# Antibody replacements against a RelE/ParE family toxin

The binder covers a largely helical patch and its adjoining loop on a type II toxin-antitoxin system RelE/ParE family toxin from Thermodesulfobacteriota. This surface mixes aromatic and aliphatic side chains with charged ones.

Target sequence: MKKVIFYETMAGKSPVEDFLDSLSSKQAQKAAWVFCLIEELQIVPTKYLKKLVDTDDIWEVRIDFANDIFRFLGFFDGAELIILNHSCPKTILQ

Starting antibody Fv, heavy and light variable domains: VH: QVQLVQSGAEVKKPGASVKVSCKASGYTLTDYTISWVRQAPGQGLEWMGVIFTARNKFYAQKLQGRVTMTTDTSTSTAYMELRSLRSDDTAVYYCARTFDPEKPVWGQGTTVTVSS VL: DIQMTQSPSSLSASVGDRVTITCRASEDISDLHSWYQQKPGKAPKLLIYAASKLDTGVPSRFSGSGSGTDFTLTISSLQPEDFATYYCQQYYDGITFGQGTKLEIK

In silico complex, binder last:
């Protein structure tokens, strides 16, 4: 069973949670639904969860909102998907 | 054997509340989702909401504010409470274990009649 | 809310016929789509999930296809026990059912 974990800094801050809290109510509900499906489904559509080619086992969660697409990058630690940040792939690939 | 057994039929007046129970046997209730679906007489299926394994709850937008779904792990029982009942809430109410395509399970249904 | 529209709303067919029921989503739902069968007085029964995957124990005469907005349930050779109402369902964003298709014996 997969479990989605949002990364927390040593100061206890979670950039992903802060971003999610900044969304409209409808956007936040859609994001919550997608993360719950990733946890529940044995086979998650590549539209929602995809392993990035030519990376050190980095995974992308992609969530569509009307005119926007938000990407979350993370990695698996066993059955736990650790989500590092929202959007900017350049920041993660440093 | 995996089963979902629901509480018996209910007759309610408009403005009242109803709480339908759904007892799980043959599996651990919290290891799977539980959904609620209703069907008015002669009508199609209407999703009411879901409790995911991680206990996140999602309700159908039209029912938000009137519905509460809970679980009691000590009795392996899920509950759906619908408040401020109206005549168009007359339906058969089903609980179901969903999102596990290998073992989908539905309760037998609970008829709720709302009449003055 | 994502709306699911089935076509036709009812049809009559004979044992042995090939039957096709369609379902259209109001937006792209990928393959997060299911088909259910319901007989009078009974709870719905899952037939197809992930648009095309048969649930355990479902006869192979049932098949599902589609992705995006257009989905199809096909029964290749209709049997007497297949006369029922069929519902499509999306689980891409919340859950929504189609209005149903009643399949009757001709």
């Amino acid at each position: 069973m997969k479990k989605v974990i949002f990364y927390e800094t040593m100061a206890g801050k979670s950039p992903v949670e802060d971003f999610l809290d900044s969304l409209s109510s409808k956007q936040a509900q859609k994001a919550a639904w997608v993360f719950c499906l990733i946890e529940e489904l044995q086979i998650v559509p590549t539209k929602y969860l995809k392993k990035l080619v030519d990376t050190d086992d980095i995974w992308e969660v992609r969530i569509d909102f009307a005119n926007d697409i938000f990407r979350f990058l993370g990695f698996f630690d066993g059955a736990e998907l650790i989500i590092l940040n929202h959007s900017c792939p350049k920041t993660i690939l440093q | 054997q995996v089963q979902l057994v629901q509480s018996g039929a209910e007759v309610k007046k408009p403005g009242a509340s109803v709480k339908v129970s759904c007892k799980a046997s043959g599996y651990t209730l919290t290891d799977y989702t539980i959904s609620w679906v209703r069907q008015a007489p002669g009508q199609g299926l209407e999703w009411m909401g879901v409790i995911f394994t991680a206990r996140n709850k999602f309700y159908a937008q039209k029912l938000q504010g009137r519905v509460t779904m809970t679980t009691d792990t000590s009795t392996s029982t899920a509950y759906m409470e619908l408040r401020s009942l109206r005549s168009d809430d007359t339906a058969v109410y089903y609980c179901a274990r969903t999102f596990d395509p290998e073992k989908p399970v539905w309760g037998q249904g609970t008829t709720v009649t709302v009449s003055s | 809310d994502i709306q699911m529209t089935q076509s036709p709303s009812s049809l009559s067919a004979s044992v042995g016929d090939r039957v096709t029921i369609t379902c259209r989503a109001s937006e792209d739902i990928s393959d997060l789509h299911s088909w259910y069968q319901q007989k009078p007085g009974k709870a719905p029964k899952l037939l197809i999930y992930a648009a095309s995957k048969l649930d355990t124990g479902v006869p192979s005469r049932f098949s599902g296809s589609g992705s995006g907005t257009d989905f199809t349930l096909t029964i290749s050779s209709l049997q007497p026990e297949d006369f029922a109402t069929y519902y499509c369902q999306q689980y891409y964003d919340g859950i929504t059912f189609g209005q149903g298709t009643k399949l009757e014996i001709k």

Nothing here has been tested at the bench: every structure and every effect on binding is a computed prediction. Numbering runs sequentially along each chain, without an antibody numbering scheme. Binder residues are marked heavy or light, and the others belong to the target. Each design is made from and compared with the template, the best design so far, which at first is the starting antibody.

1. Q: Light D93 rests against target K30. Is predicted binding worse or better with light D93S? A: Worse, so the template stays. Serine still touches K30, but it probably lacks the attraction that a negative charge feels toward a nearby lysine.

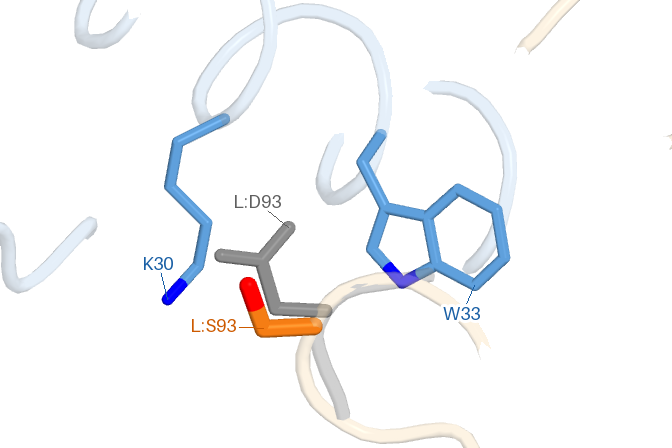
Light D93S beside target K30 and W33, with the old side chain gray, the new one orange and target residues blue. Only one of the repeated predictions is pictured each time, with dashes for its possible hydrogen bonds; the description keeps to bonds found in a majority of the models.

2. Q: Heavy F58 lies against target A32, W33 and C36. Does heavy F58H improve predicted binding? A: No, it makes it far worse. The complex cannot be modelled reliably, so there are no new contacts to read. Histidine may be too polar for this nonpolar stretch of helix.

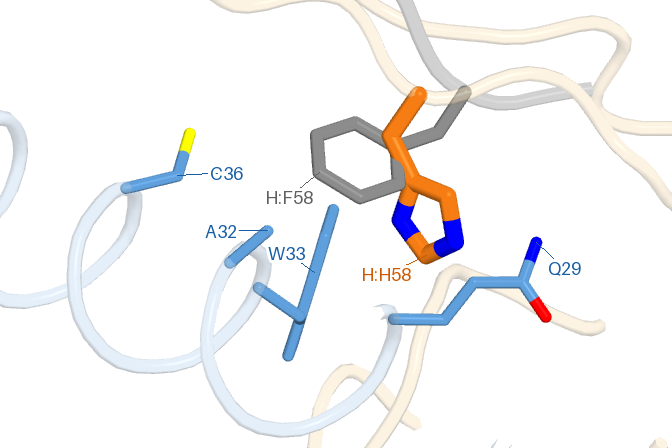
Heavy F58H with target Q29, A32, W33 and C36.

3. Q: Heavy F52 spans target W33, C36, L37 and E40. In your view, does heavy F52V make the binder stick better? A: No, predicted binding is far worse. No dependable bound arrangement emerges. Valine is hydrophobic too, but presumably too short to cover the same surface.

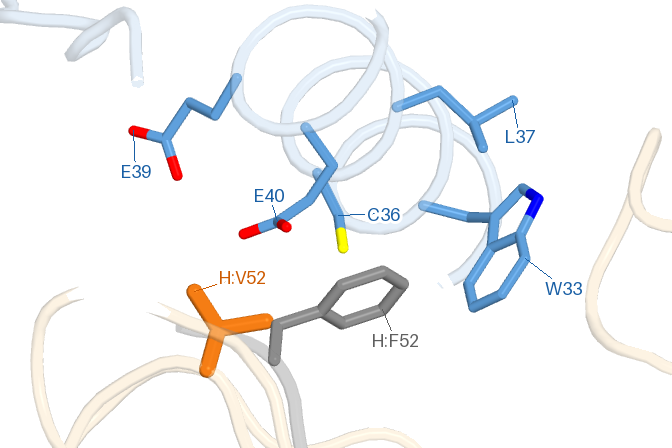
Heavy F52V with target W33, C36, L37, E39 and E40.

4. Q: Light Y92 touches target K47 and Y48 and makes backbone hydrogen bonds with W33 and Y48. Were the binder to carry light Y92W, how would it fare? A: It is predicted to be on par with the template, which stays. Tryptophan keeps these contacts and adds a backbone hydrogen bond with K30, apparently to little net effect.

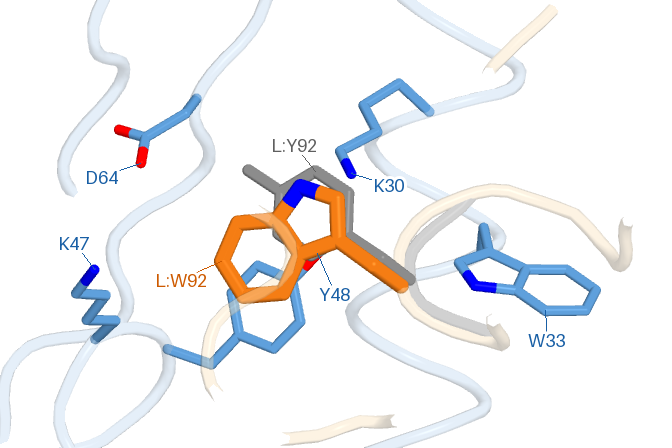
Light Y92W with target K30, W33, K47, Y48 and D64.

5. Q: Heavy F58 meets target A32, W33 and C36, and light D93 meets K30. Is predicted binding worse or better with heavy F58L/light D93N? A: Far worse. Asparagine still touches K30, while leucine reaches Q29 and W33 but misses A32 and C36. Heavy V50 also loses W33, and heavy F52 loses L37. Looser packing on the helix is a plausible cause, though the lost charge may share the blame.

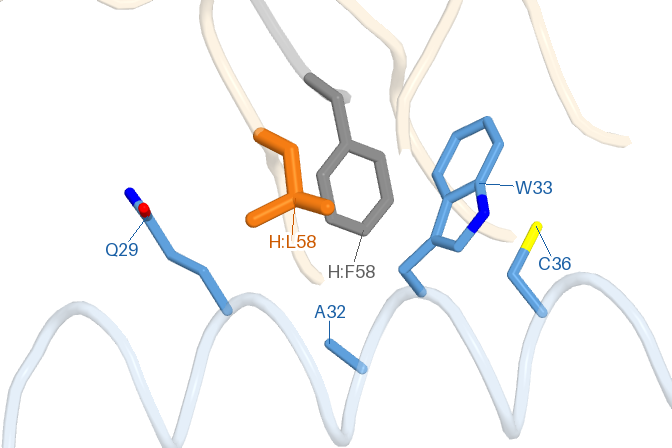
Heavy F58L with target Q29, A32, W33 and C36.

6. Q: Light Y92 leans on target K47 and Y48, with backbone hydrogen bonds to W33 and Y48. Does light Y92D improve predicted binding? A: Yes, and this design becomes the template. Aspartate forms salt bridges with K30 and K47, keeps the backbone bonds, and adds one with K30 and a further hydrogen bond with Y48. Light D28 trades its salt bridge with K47 for a backbone hydrogen bond. The gain likely comes from placing one negative charge within reach of both lysines.

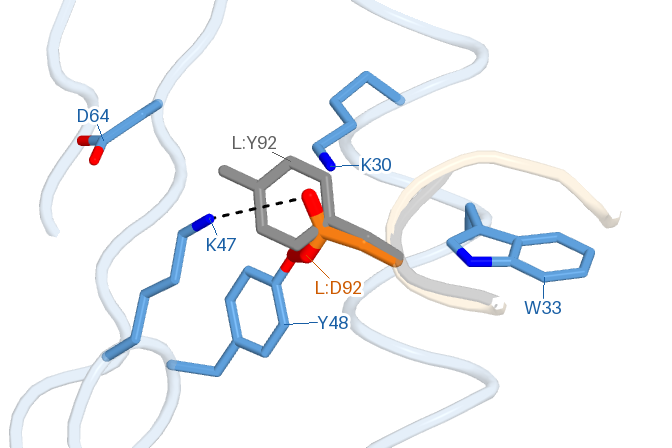
Light Y92D with target K30, W33, K47, Y48 and D64.

7. Q: Heavy F58 now covers target Q29, A32, W33 and C36, while light D92 pairs with K30 and K47. Would you say heavy F58V/light D92M tightens binding? A: No, predicted binding is far worse. Valine keeps only Q29 and W33, and methionine lies against K47 and Y48 without salt bridges. Either loss could matter.

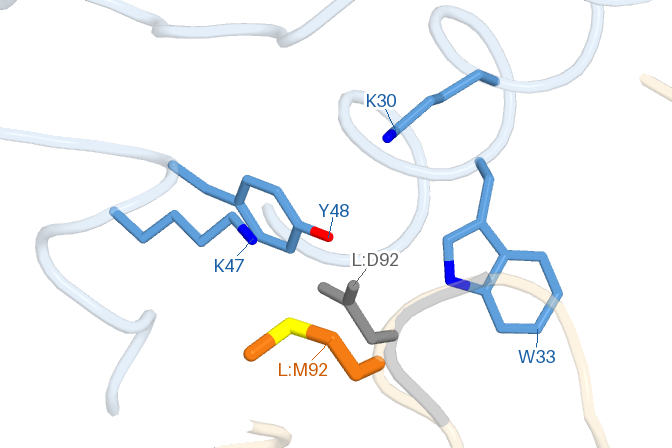
Light D92M with target K30, W33, K47 and Y48.

8. Q: Light D92 bridges target K30 and K47. How would the binder fare with light D92M alone? A: It is predicted to do worse than the template. Methionine touches Y48 and keeps the backbone bonds with W33 and Y48, but it cannot pair with the lysines, which likely explains the decline. The steeper fall in design 7 suggests that heavy F58V does harm of its own.

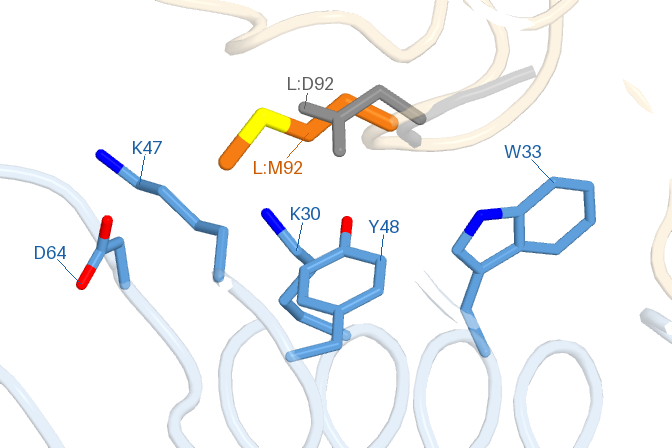
Light D92M with target K30, W33, K47, Y48 and D64.

9. Q: Heavy P101 has no lasting contact with the target, and light G94 only grazes W33. Is predicted binding worse or better with heavy P101F/light G94Q? A: Better, and both replacements enter the template. Phenylalanine reaches L41 and glutamine settles against W33, although heavy W47 loses W33 and light D28 loses its bond with K47. Burying more surface probably helps, but this design cannot divide the credit.

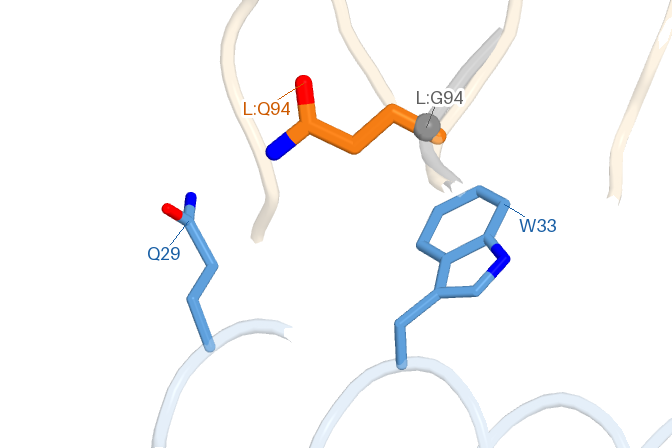
Light G94Q with target Q29 and W33.

10. Q: Light I95 sits against target W33. Does light I95Y improve predicted binding? A: No, it makes it worse. Tyrosine also touches W33, so the contacts offer no clear explanation. Its larger ring may fit the space less comfortably.

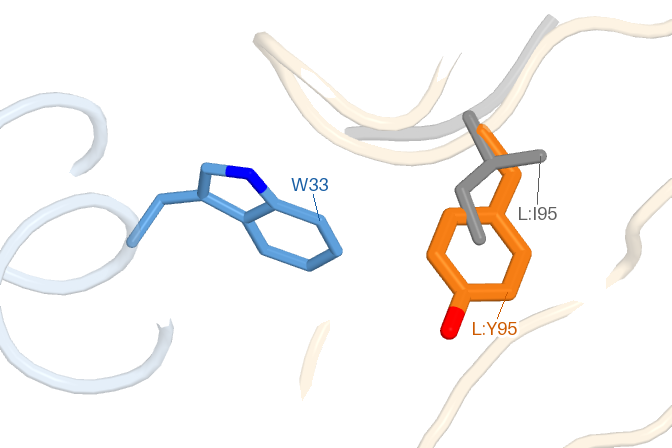
Light I95Y with target W33.

11. Q: Light Q94 rests on target W33. Do you think light Q94A makes the binder stick better? A: No, predicted binding stays roughly where it is, and the template keeps glutamine. Alanine hardly reaches W33, but heavy W47 regains it, and light D28 and light S30 engage K47. Glutamine therefore seems dispensable, which hints, without proving it, that heavy F101 matters more in design 9.

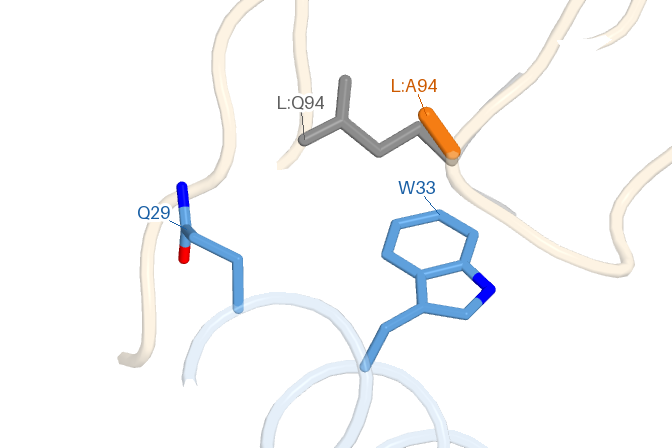
Light Q94A with target Q29 and W33.

12. Q: Heavy F58 covers target Q29, A32, W33 and C36, while light S30 just brushes K47. Were the binder to carry heavy F58H/light S30R, how would it fare? A: It is predicted to do far worse than the template. Its position on the target is too uncertain to interpret. Design 2 suggests that histidine alone could cause this, leaving the effect of arginine unknown.

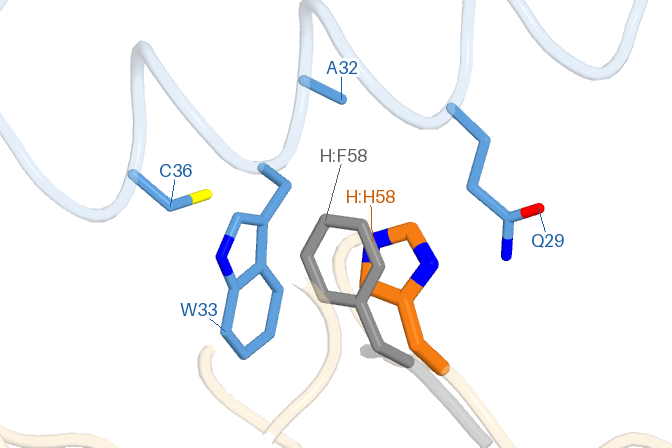
Heavy F58H, overlaid on the template's pose, with target Q29, A32, W33 and C36.

13. Q: Heavy F58 holds that same helical patch, and heavy F101 meets target L41. Is predicted binding worse or better with heavy F58Y/F101R? A: Worse. Tyrosine keeps A32 and W33 but gives up Q29 and C36. Arginine only skims E40 and Q42, and heavy F99 loses L41, though light Y91 picks it up. Both replacements add polarity where nonpolar packing seems preferred, and neither can be singled out.

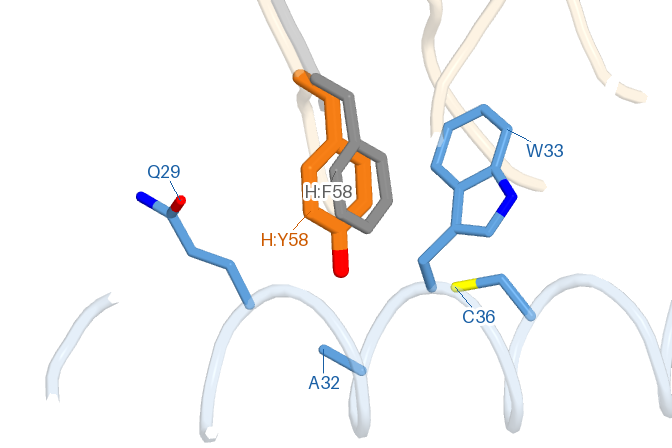
Heavy F58Y with target Q29, A32, W33 and C36.

14. Q: Light L32 touches target P45 and Y48. Does light L32I improve predicted binding? A: Yes, and it joins the template. Isoleucine keeps those contacts and adds K47, while light S30 settles against K47 and heavy W47 against W33. Size and hydrophobicity barely change, so branching nearer the backbone probably fits this loop better.

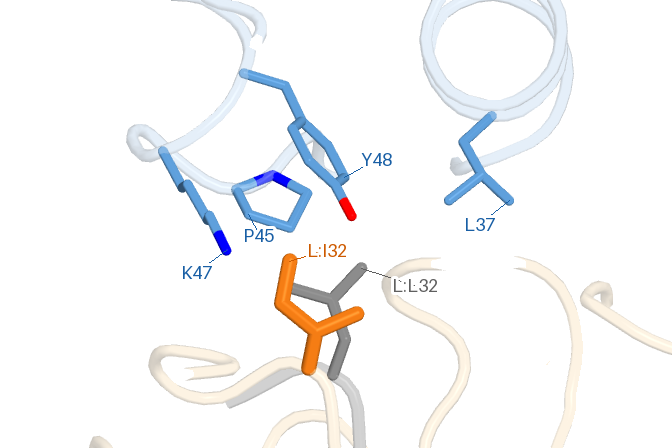
Light L32I with target L37, P45, K47 and Y48.

15. Q: Heavy F52 lies across target W33, C36, L37 and E40. What is your view: does heavy F52L strengthen the hold? A: No, predicted binding is worse. Leucine retains only C36, and heavy W47 loses W33. Together with design 3, this suggests that the site needs the breadth of a ring as well as hydrophobicity.

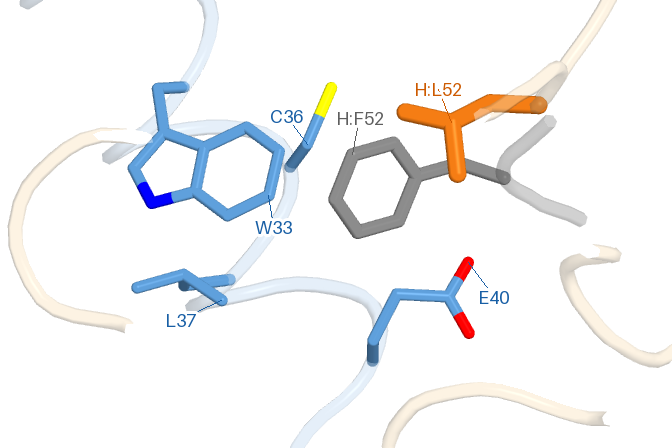
Heavy F52L with target W33, C36, L37 and E40.

16. Q: Light Y91 makes a backbone hydrogen bond with target W33. How would a binder carrying light Y91A fare? A: It is predicted to do worse than the template. The bond survives, but heavy F52 loses L37, heavy F99 loses L41 and light I32 loses K47. The tyrosine ring may brace the surrounding binder loops.

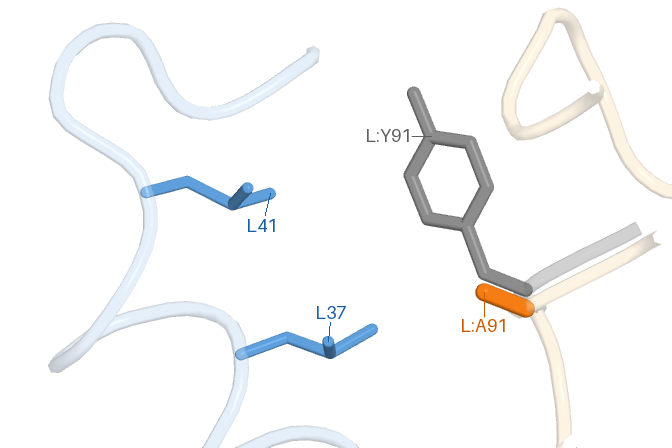
Light Y91A with target L37 and L41.

17. Q: Heavy E102 scarcely reaches target Q42. Is predicted binding worse or better with heavy E102D? A: Neither; it is about the same, and the template stays. Aspartate likewise only grazes Q42. Shortening a peripheral side chain while keeping its charge presumably changes little.

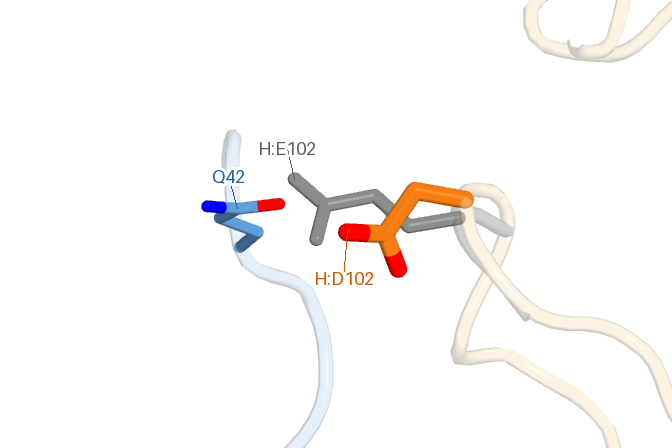
Heavy E102D with target Q42.

18. Q: Light D92 pairs with target K30 and K47 and hydrogen bonds with Y48. Does light D92Q improve predicted binding? A: No, it makes it worse. Glutamine hydrogen bonds with K47 and keeps the backbone bonds with W33 and Y48, but the salt bridges vanish and light I32 loses K47. Polarity apparently cannot stand in for charge here.

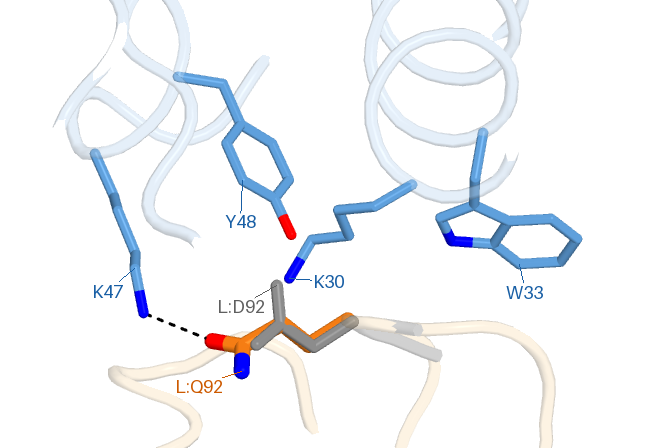
Light D92Q with target K30, W33, K47 and Y48.

The best design overall is design 14, carrying heavy P101F and light L32I/Y92D/G94Q. It is predicted to bind far better than the starting antibody, and its interface is modelled with confidence.

Final sequence: VH: QVQLVQSGAEVKKPGASVKVSCKASGYTLTDYTISWVRQAPGQGLEWMGVIFTARNKFYAQKLQGRVTMTTDTSTSTAYMELRSLRSDDTAVYYCARTFDFEKPVWGQGTTVTVSS VL: DIQMTQSPSSLSASVGDRVTITCRASEDISDIHSWYQQKPGKAPKLLIYAASKLDTGVPSRFSGSGSGTDFTLTISSLQPEDFATYYCQQYDDQITFGQGTKLEIK

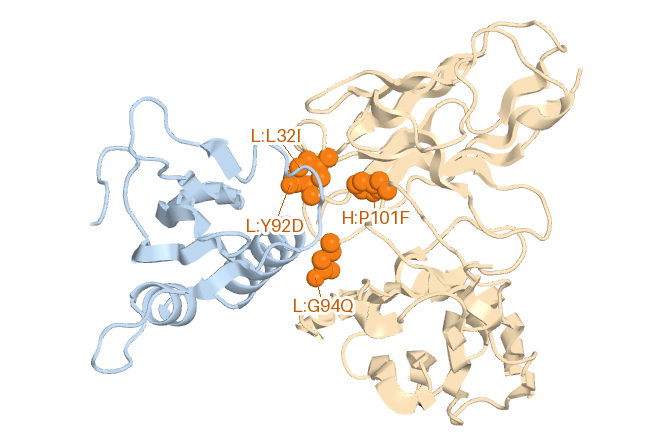
The whole final complex, with the target pale blue, the binder pale orange and the side chains that differ from the start as orange spheres.

What, then, does this target want? Along the helix bearing W33, C36 and L37, the predictions favor broad nonpolar rings, with phenylalanine at heavy 52 and heavy 58. Heavy F99 and light I95 help enclose W33, and light Y91 appears to support the arrangement. Target L41 seems to welcome phenylalanine at heavy 101, though that gain is never isolated. Near K30 and K47, the predictions favor aspartate at light 92 and light 93, with isoleucine at light 32 against P45, K47 and Y48. Light 94 tolerates alanine in place of glutamine, and heavy 102 accepts either acid. The changes to avoid are smaller or more polar side chains at heavy 58, aliphatic ones at heavy 52, loss of charge beside the lysines, a bulky ring at light 95 and removal of the ring at light 91.